# Shaping a minibinder against an EfeO-type cupredoxin-like domain

The target, an EfeO-type cupredoxin-like domain-containing protein from Actinomycetota: MITRHRWAIAFALPASILTLGACTGSASGGEVTVPVSSTDDGCVVAQTSAPAGNVVFAVTNDGSQETEFYLYKDDGTTIVAEVEHVGPGLTRELAASLEPGTYMTSCDPGMDGDDIRAEFVATDAG

The starting minibinder: PPPDLSPNERRAYERLVRILERHLGYTEEQVAAVVAPILAIEDREERLRQLAEYYKRYYYQYYYQ

A model of the two together, with the target as the first chain:
């Protein structure tokens, strides 16, 4: 059986603090930011695709009405992620972890239910 | 249970039910009182418009009232 003992001398010395730089490199972990502009009659998604994995939609309301943004599966009804309550001039981020496949983006400016949709493809991350 | 709804109608319906239950604390009976008359509308365009209109009313009540 293993001996029980021993002092574990823990250094709070903070070699880990120098690895703060490693934390700043976290953006290289495959995260992609996709800008979205919701206008009163439009939904401009800056890219139609991104590698599968972590994707952040940065939704800016460039219109005059409240807007919402949804990411659907390819059936057009199953919600993968959503951000609500995006007032004029605001930007809200929507983080999603996507498997490879086809999705549908949607802006609903004015929340009238006649949303504006586009295809979005999460590609194989390789 | 909603009838045969288009994808847009399903989303509008689900948003309305969600805001009523989650944010406003409506019971199932209170939700039904709101949604049943709307779901009975035969014209799909009008039904969608009413689902969205009621969602907006409760949305503004919740966030700005």
């Amino acid at each position: 059986m293993i001996t029980r003992h021993r002092w574990a001398i823990a250094f709070a010395l903070p070699a880990s603090i120098l690895t703060l730089g490693a934390c700043t490199g976290s953006a290289s972990g495959g995260e992609v930011t996709v800008p979205v502009s919701s206008t009163d009659d439009g939904c401009v998604v800056a890219q139609t695709s991104a590698p599968a994995g972590n994707v952040v939609f940065a939704v800016t309301n460039d219109g005059s009405q409240e807007t919402e943004f949804y990411l659907y599966k390819d059936d057009g009804t199953t919600i993968v992620a959503e951000v609500e309550h995006v007032g004029p001039g605001l930007t809200r981020e929507l983080a999603a972890s996507l498997e490879p496949g086809t999705y549908m983006t949607s802006c609903d400016p004015g929340m009238d239910g006649d949303d504006i949709r586009a295809e979005f493809v999460a590609t194989d991350a390789g | 249970p909603p009838p045969d709804l288009s994808p847009n109608e399903r989303r509008a319906y689900e948003r309305l039910v969600r805001i009523l239950e989650r944010h406003l604390g409506y019971t199932e009976e209170q939700v039904a009182a709101v949604v049943a008359p709307i779901l009975a509308i035969e014209d799909r365009e009008e039904r969608l418009r009413q689902l969205a209109e009621y969602y907006k009313r409760y949305y503004y009540q919740y966030y700005y009232q």

The site spans target strands and loops. Acidic residues, including E66, E68, E82, E84, D108, D112 and D115, lie among Y70, Y72, I79, H85 and M111. The binder meets this surface with helices 1 and 3. Residues named below with numbers up to 65 are the binder's, and higher numbers are the target's.

All structures and binding outcomes here are computed, not measured. Each mutant is made from, and compared with, the current lead, which at first is the starting design.

## The tyrosines of helix 3

Y59 hydrogen-bonds to target E66 and H85 and rests against both and M111. What does Y59F do?

Prediction: Binding is expected to weaken, and the mutant has no reliable placement on the target. Phenylalanine lacks only the hydroxyl, so the hydrogen bonds probably matter.

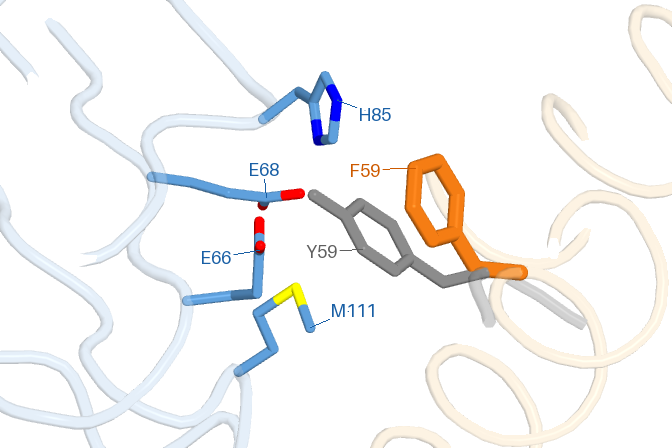
Y59F overlaid on the lead's pose near E66, H85 and M111, with the old side chain gray, the new orange and target residues blue. These views use one predicted model apiece and draw its polar contacts as dashes; the text counts only contacts that most of the models share.

What if the same tyrosine, with its links to E66 and H85, is replaced through Y59N?

Prediction: Predicted binding is reduced, again without a dependable pose. Asparagine can hydrogen-bond, but likely lacks the reach and flat surface of tyrosine.

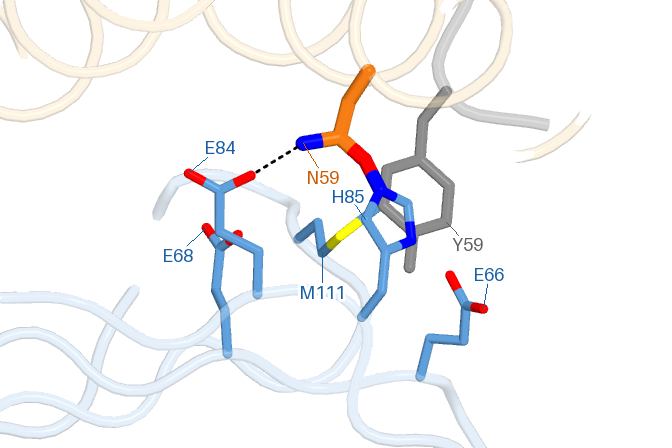
Y59N beside target E66, H85 and M111.

One turn along, Y63 lies against target H85. How does Y63N fare?

Prediction: The modelled interaction gets weaker, and the binder's position becomes uncertain. A small amide may cover the histidine less well than a ring does.

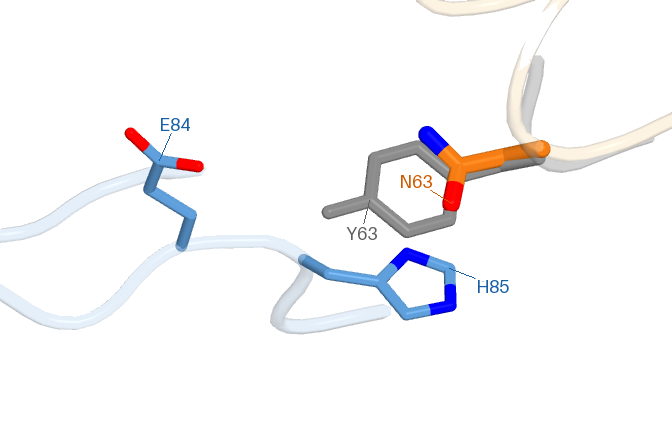
Y63N overlaid on the lead's pose near target E84 and H85.

## Helices 1 and 3 along the acidic face

R11 rests on target Y72 and pairs with D115, close to the like-charged R117. Y64 hydrogen-bonds to E66 and touches both it and H85. What follows from R11Y with Y64I?

Prediction: The pair is expected to hurt, and no clear pose emerges. Removing a possible repulsion apparently does not repay the loss of a salt bridge and a hydrogen bond.

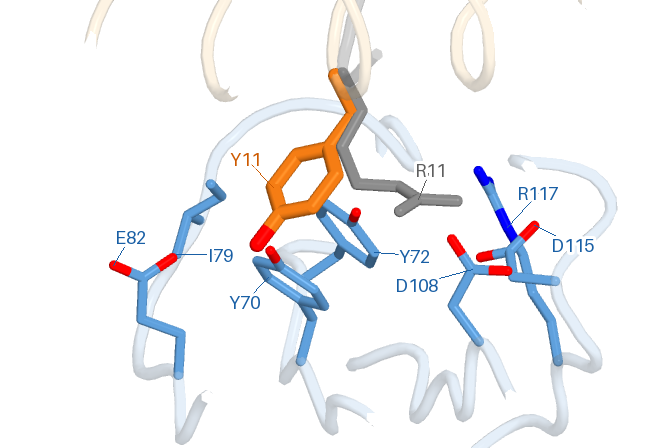
R11Y overlaid on the lead's pose near target Y72, D115 and R117.

Y59 contacts target E66, H85 and M111, and Y60 also leans on M111. What happens with Y59K and Y60I?

Prediction: This mutant is predicted to bind more weakly, with its placement unresolved. Lysine could in principle pair with E66, but two rings near M111 are gone, and either loss could be responsible.

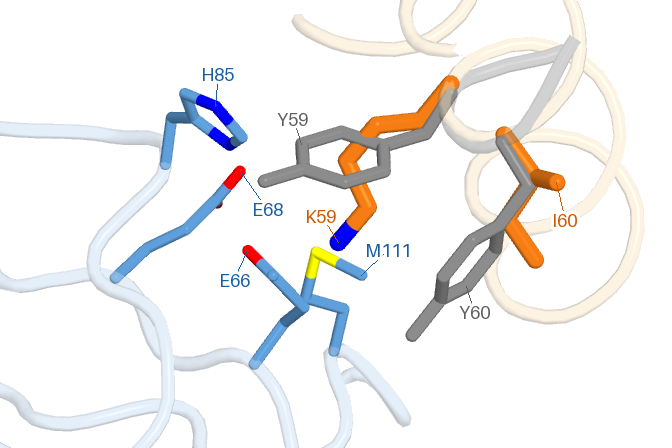
Y59K and Y60I overlaid on the lead's pose near target E66, H85 and M111.

R15 forms salt bridges with target E68 and D108. Y55 hydrogen-bonds to E68 and sits against it and M111. What is the effect of R15E with Y55E?

Prediction: Predicted binding drops, and no trustworthy arrangement is found. Both new carboxylates would face acidic residues, making repulsion a likely cause.

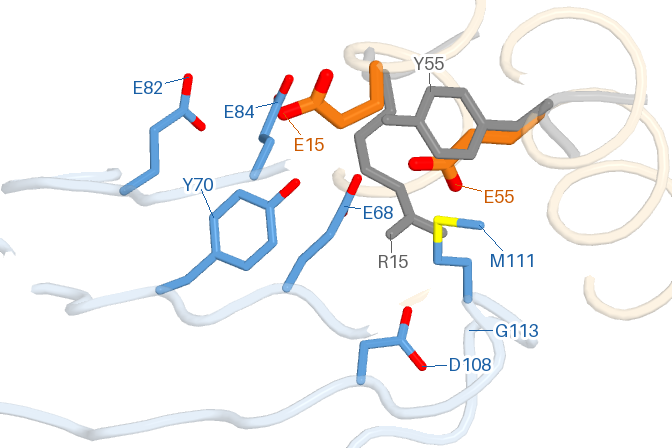
R15E and Y55E overlaid on the lead's pose near target E68, D108 and M111.

N8 grazes target G113 and R117, R11 contacts Y72 and D115, Y63 covers H85, and Y64 meets E66 and H85. What about N8S, R11T, Y63I and Y64W together?

Prediction: The set is predicted to weaken binding and leaves the pose in doubt. Contacts on both helices are altered, so no one substitution can be blamed.

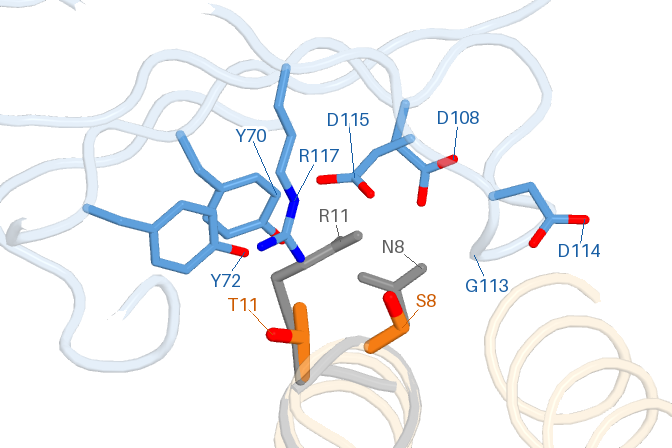
R11T and N8S overlaid on the lead's pose near target Y72, G113, D115 and R117.

R15 pairs with target E68 and D108, while K56 lies along M111 and pairs with D112. How do R15E and K56L fare?

Prediction: The modelled interaction weakens, with no settled pose. Leucine might suit M111, but neither replacement can keep a salt bridge to these acids.

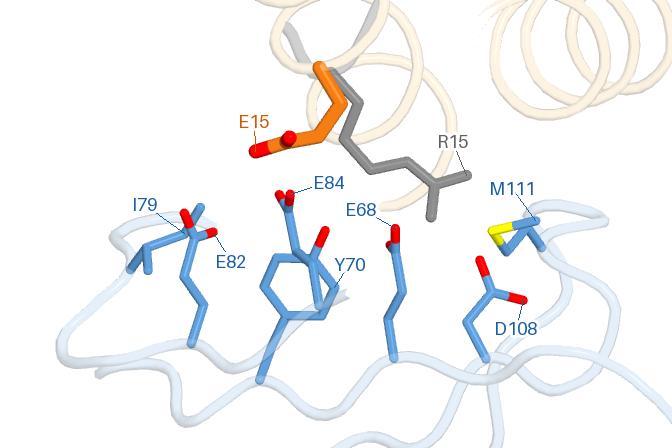
R15E overlaid on the lead's pose near target E68 and D108.

R11 touches target Y72 and D115, and A52 sits against D112. What do R11M and A52G do?

Prediction: They are expected to hurt, and the binder cannot be placed with confidence. Methionine keeps a long chain without the charge, while glycine removes a contact and may loosen helix 3.

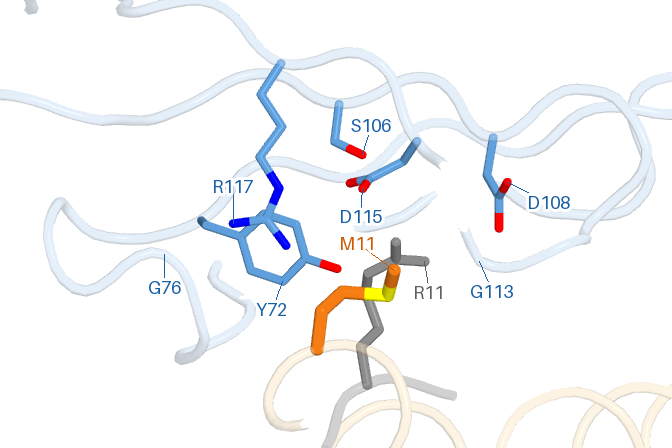
R11M near target Y72, D115 and R117.

Y59 hydrogen-bonds to target E66 and H85 and shares M111 with Y60. What comes of Y59F with Y60A?

Prediction: Predicted binding is reduced, and the pose is unreliable. Y59F is already unfavorable alone, so this says little about Y60.

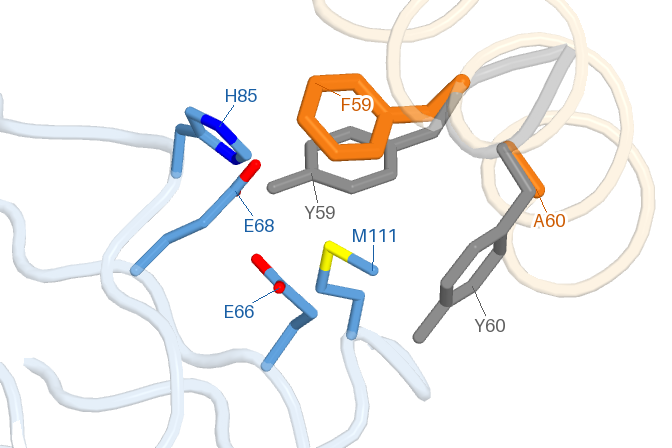
Y59F and Y60A overlaid on the lead's pose near target E66, H85 and M111.

## Around target E68 and E84

Y55 hydrogen-bonds to target E68 and presses against it and M111. What does Y55K do?

Prediction: The mutant is predicted to bind much more tightly and becomes the current lead. K55 forms a salt bridge with E68, while R11 gains contact with M104 and Y63 with E84. A flexible, positive side chain probably suits this acidic spot better than a neutral ring.

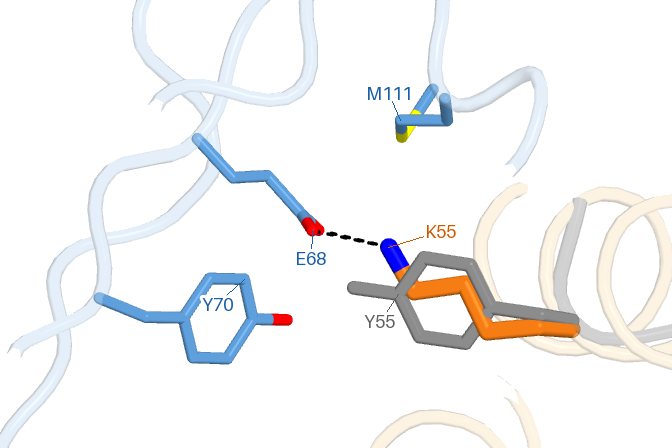
Y55K near target E68, Y70 and M111, with the old binder overlaid on the new pose.

In this lead, H23 hydrogen-bonds to and rests on target E84, and K55 pairs with E68. What happens with H23K and K55Y?

Prediction: The modelled interaction gets weaker, so the lead keeps K55. K23 only brushes E84, and Y55 resumes its contacts with E68 and M111. R15 gains a salt bridge to E68 but leaves Y70. Undoing the lysine at 55 is the likely cost, though H23K may contribute.

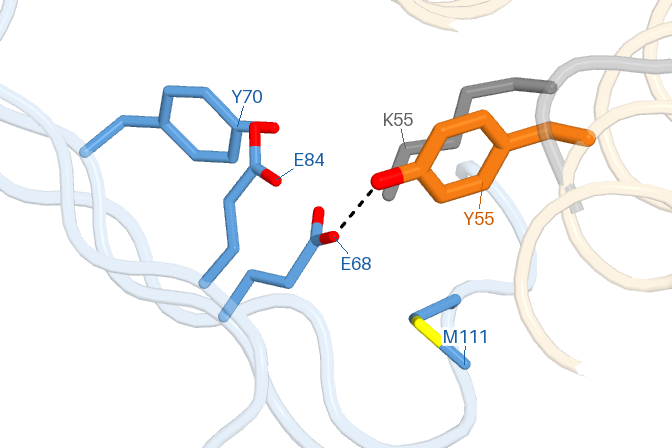
K55Y near target E68, Y70 and M111.

## The flanking loops and strands

E14 skims target T77 and I79, and A52 touches D112. What is the result of E14L with A52L?

Prediction: Predicted binding is improved, and both substitutions enter the current lead. L14 settles on T77 and L52 on G113. R15 gains a hydrogen bond to S106 and Y59 reaches E84, although R11 loses contacts, including its salt bridge to D115. Added nonpolar contact or the removal of a negative charge could explain the gain.

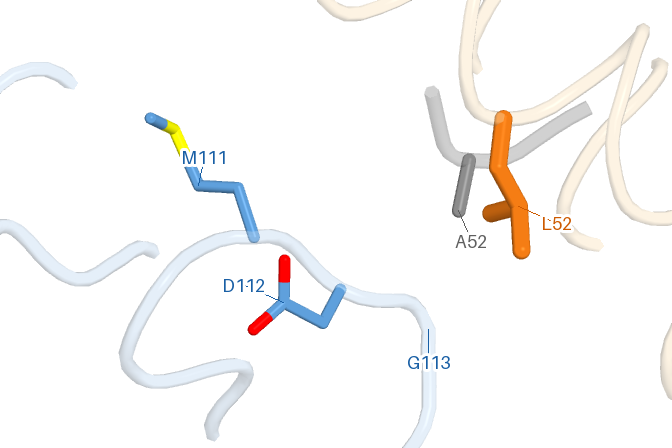
A52L beside target M111, D112 and G113.

R10 touches target T77, R18 rests on I79 and pairs with E82, Y60 meets M111, and Y64 contacts E66 and H85. How do R10L, R18F, Y60L and Y64W fare?

Prediction: This mutant is expected to bind more weakly. The pose shifts, with F18 lying across I79, V80 and E82 and L60 on H85, while L10 and W64 make no lasting contact. The new packing seemingly cannot replace the E82 salt bridge and the E66 hydrogen bond.

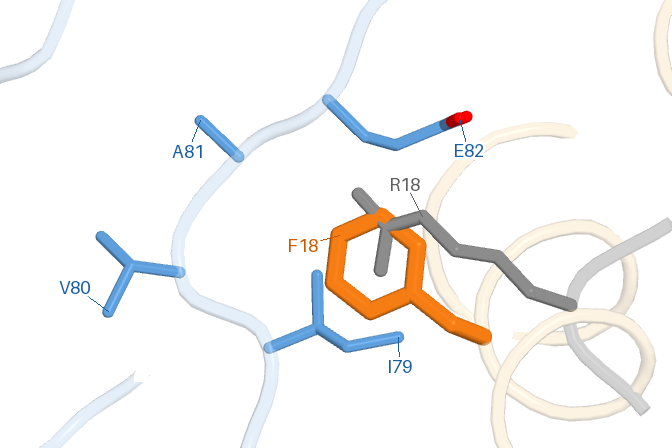
R18F against target I79, V80 and E82.

K55 pairs with target E68, while Y64 hydrogen-bonds to E66 and leans on H85. What do K55R and Y64T do?

Prediction: Together they are predicted to weaken binding. R55 pairs with E68 and E84 and hydrogen-bonds to Y70, but T64 has no stable hold on the target. Losing the tyrosine is the more plausible cost, though arginine is not tested alone.

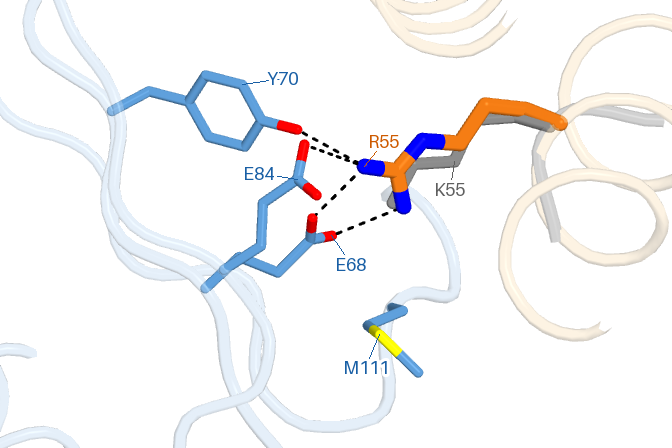
K55R among target E68, Y70 and E84.

K56 hydrogen-bonds to the target's G110 backbone, lies along M111 and pairs with D112. Y63 hydrogen-bonds to E84 and covers it and H85. What about K56H with Y63K?

Prediction: Predicted binding falls sharply, and no convincing pose remains. Histidine is shorter than lysine and mostly neutral, so it probably cannot grip this loop in the same way. Position 63 also loses its ring.

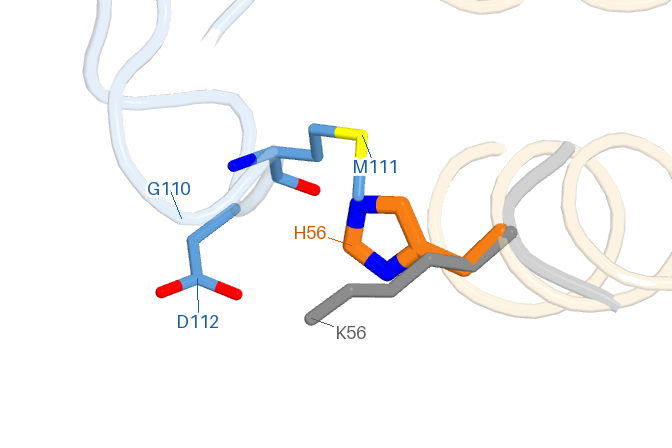
K56H overlaid on the lead's pose near target G110, M111 and D112.

N8 lightly touches target R117. R15 rests on Y70, hydrogen-bonds to Y72 and S106, and pairs with D108 and D115. R18 pairs with E82, and K56 with D112. What follows from N8D, R15Y, R18Q and K56S?

Prediction: The modelled interaction gets far weaker, and the binder's placement is unclear. Stripping several salt-bridging residues while adding an acid likely spoils the charge match.

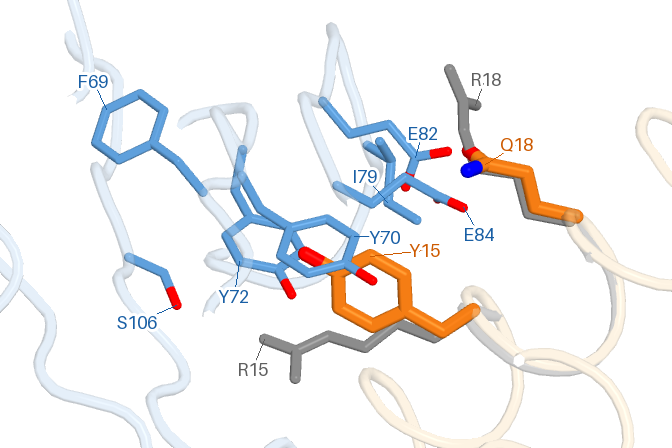
R15Y and R18Q overlaid on the lead's pose near target Y70, Y72, E82 and S106.

P7, near the start of helix 1, only grazes target T77. What does P7R do?

Prediction: It is expected to hurt greatly. R7 finds no consistent target partner, and the contacts do not explain so large a drop.

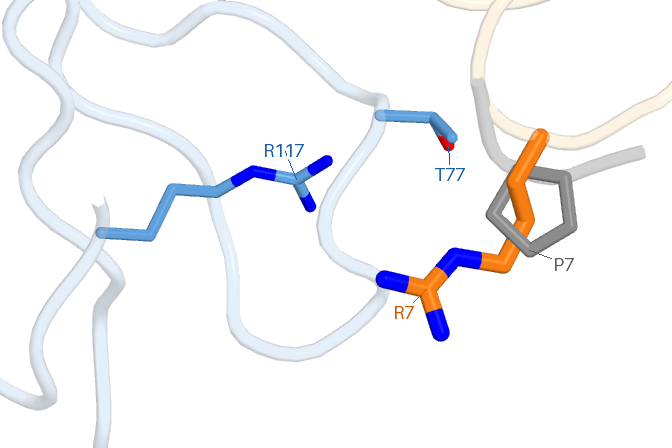
P7R near target T77 and R117.

N8 brushes target R117, L14 rests on T77, I19 skims E84, and H23 hydrogen-bonds to E84. How do N8E, L14A, I19F and H23K fare?

Prediction: The mutant is predicted to bind more tightly and becomes the current lead. A14 meets I79 and F19 lies against E84, while E8 has no regular partner and K23 only grazes E84. K55 adds a salt bridge to E84, and Y64 rests on E66. A closer fit around E84 may be responsible, but no single substitution can take the credit.

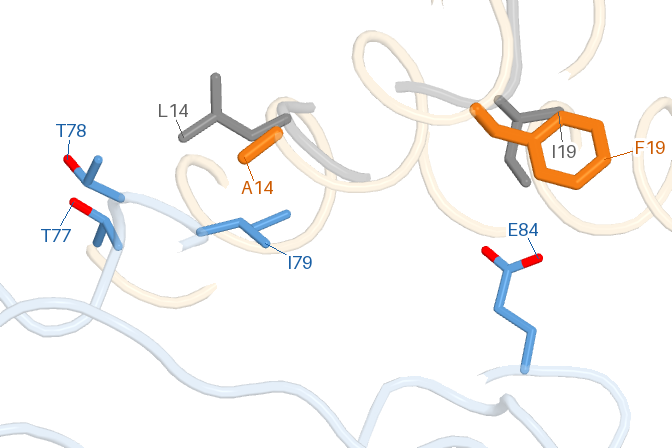
L14A and I19F near target T77, I79 and E84.

## The whole interface

This last lead is the best design overall, predicted to bind far more tightly than the start, with a confidently modelled interface. It carries N8E, E14A, I19F, H23K, A52L and Y55K.

Its sequence: PPPDLSPEERRAYARLVRFLERKLGYTEEQVAAVVAPILAIEDREERLRQLLEYKKRYYYQYYYQ

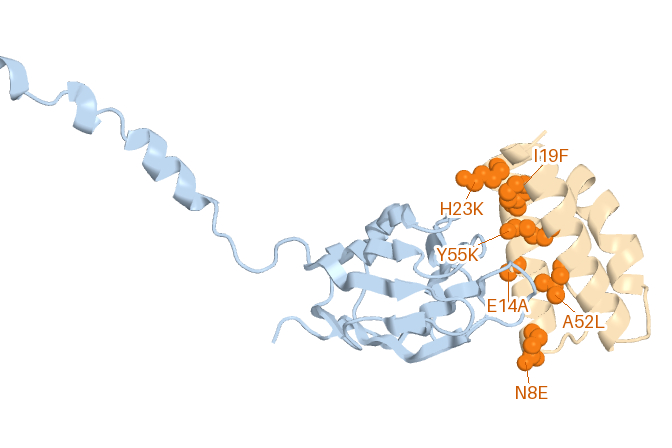
The final complex, with the target pale blue, the binder pale orange and side chains that differ from the start as orange spheres.

The predictions favor long, positive side chains that reach the target's acids. The clearest case is K55, which meets E68 and E84. R15 at D108 and D115, R18 at E82 and K56 at D112 extend the pattern, and R11 lies across Y72 and T77, though these arginines and K56 are only replaced alongside other residues.

Around target E66, E84, H85 and M111, the predictions favor tyrosines, which offer both a ring and a hydroxyl. Y59 and Y63 have support from single substitutions, and Y60 and Y64 only from combinations. Nonpolar A14, F19 and L52 fit at the margins, with their separate contributions unknown.

The predictions argue against acids at 15 and 55, dropping the hydroxyl at 59, shrinking the helix 3 tyrosine cluster, and trading salt bridges for nonpolar bulk. Nor do they reward positive charge everywhere, as P7R shows: it is favored where it can reach an acidic partner without displacing a useful ring.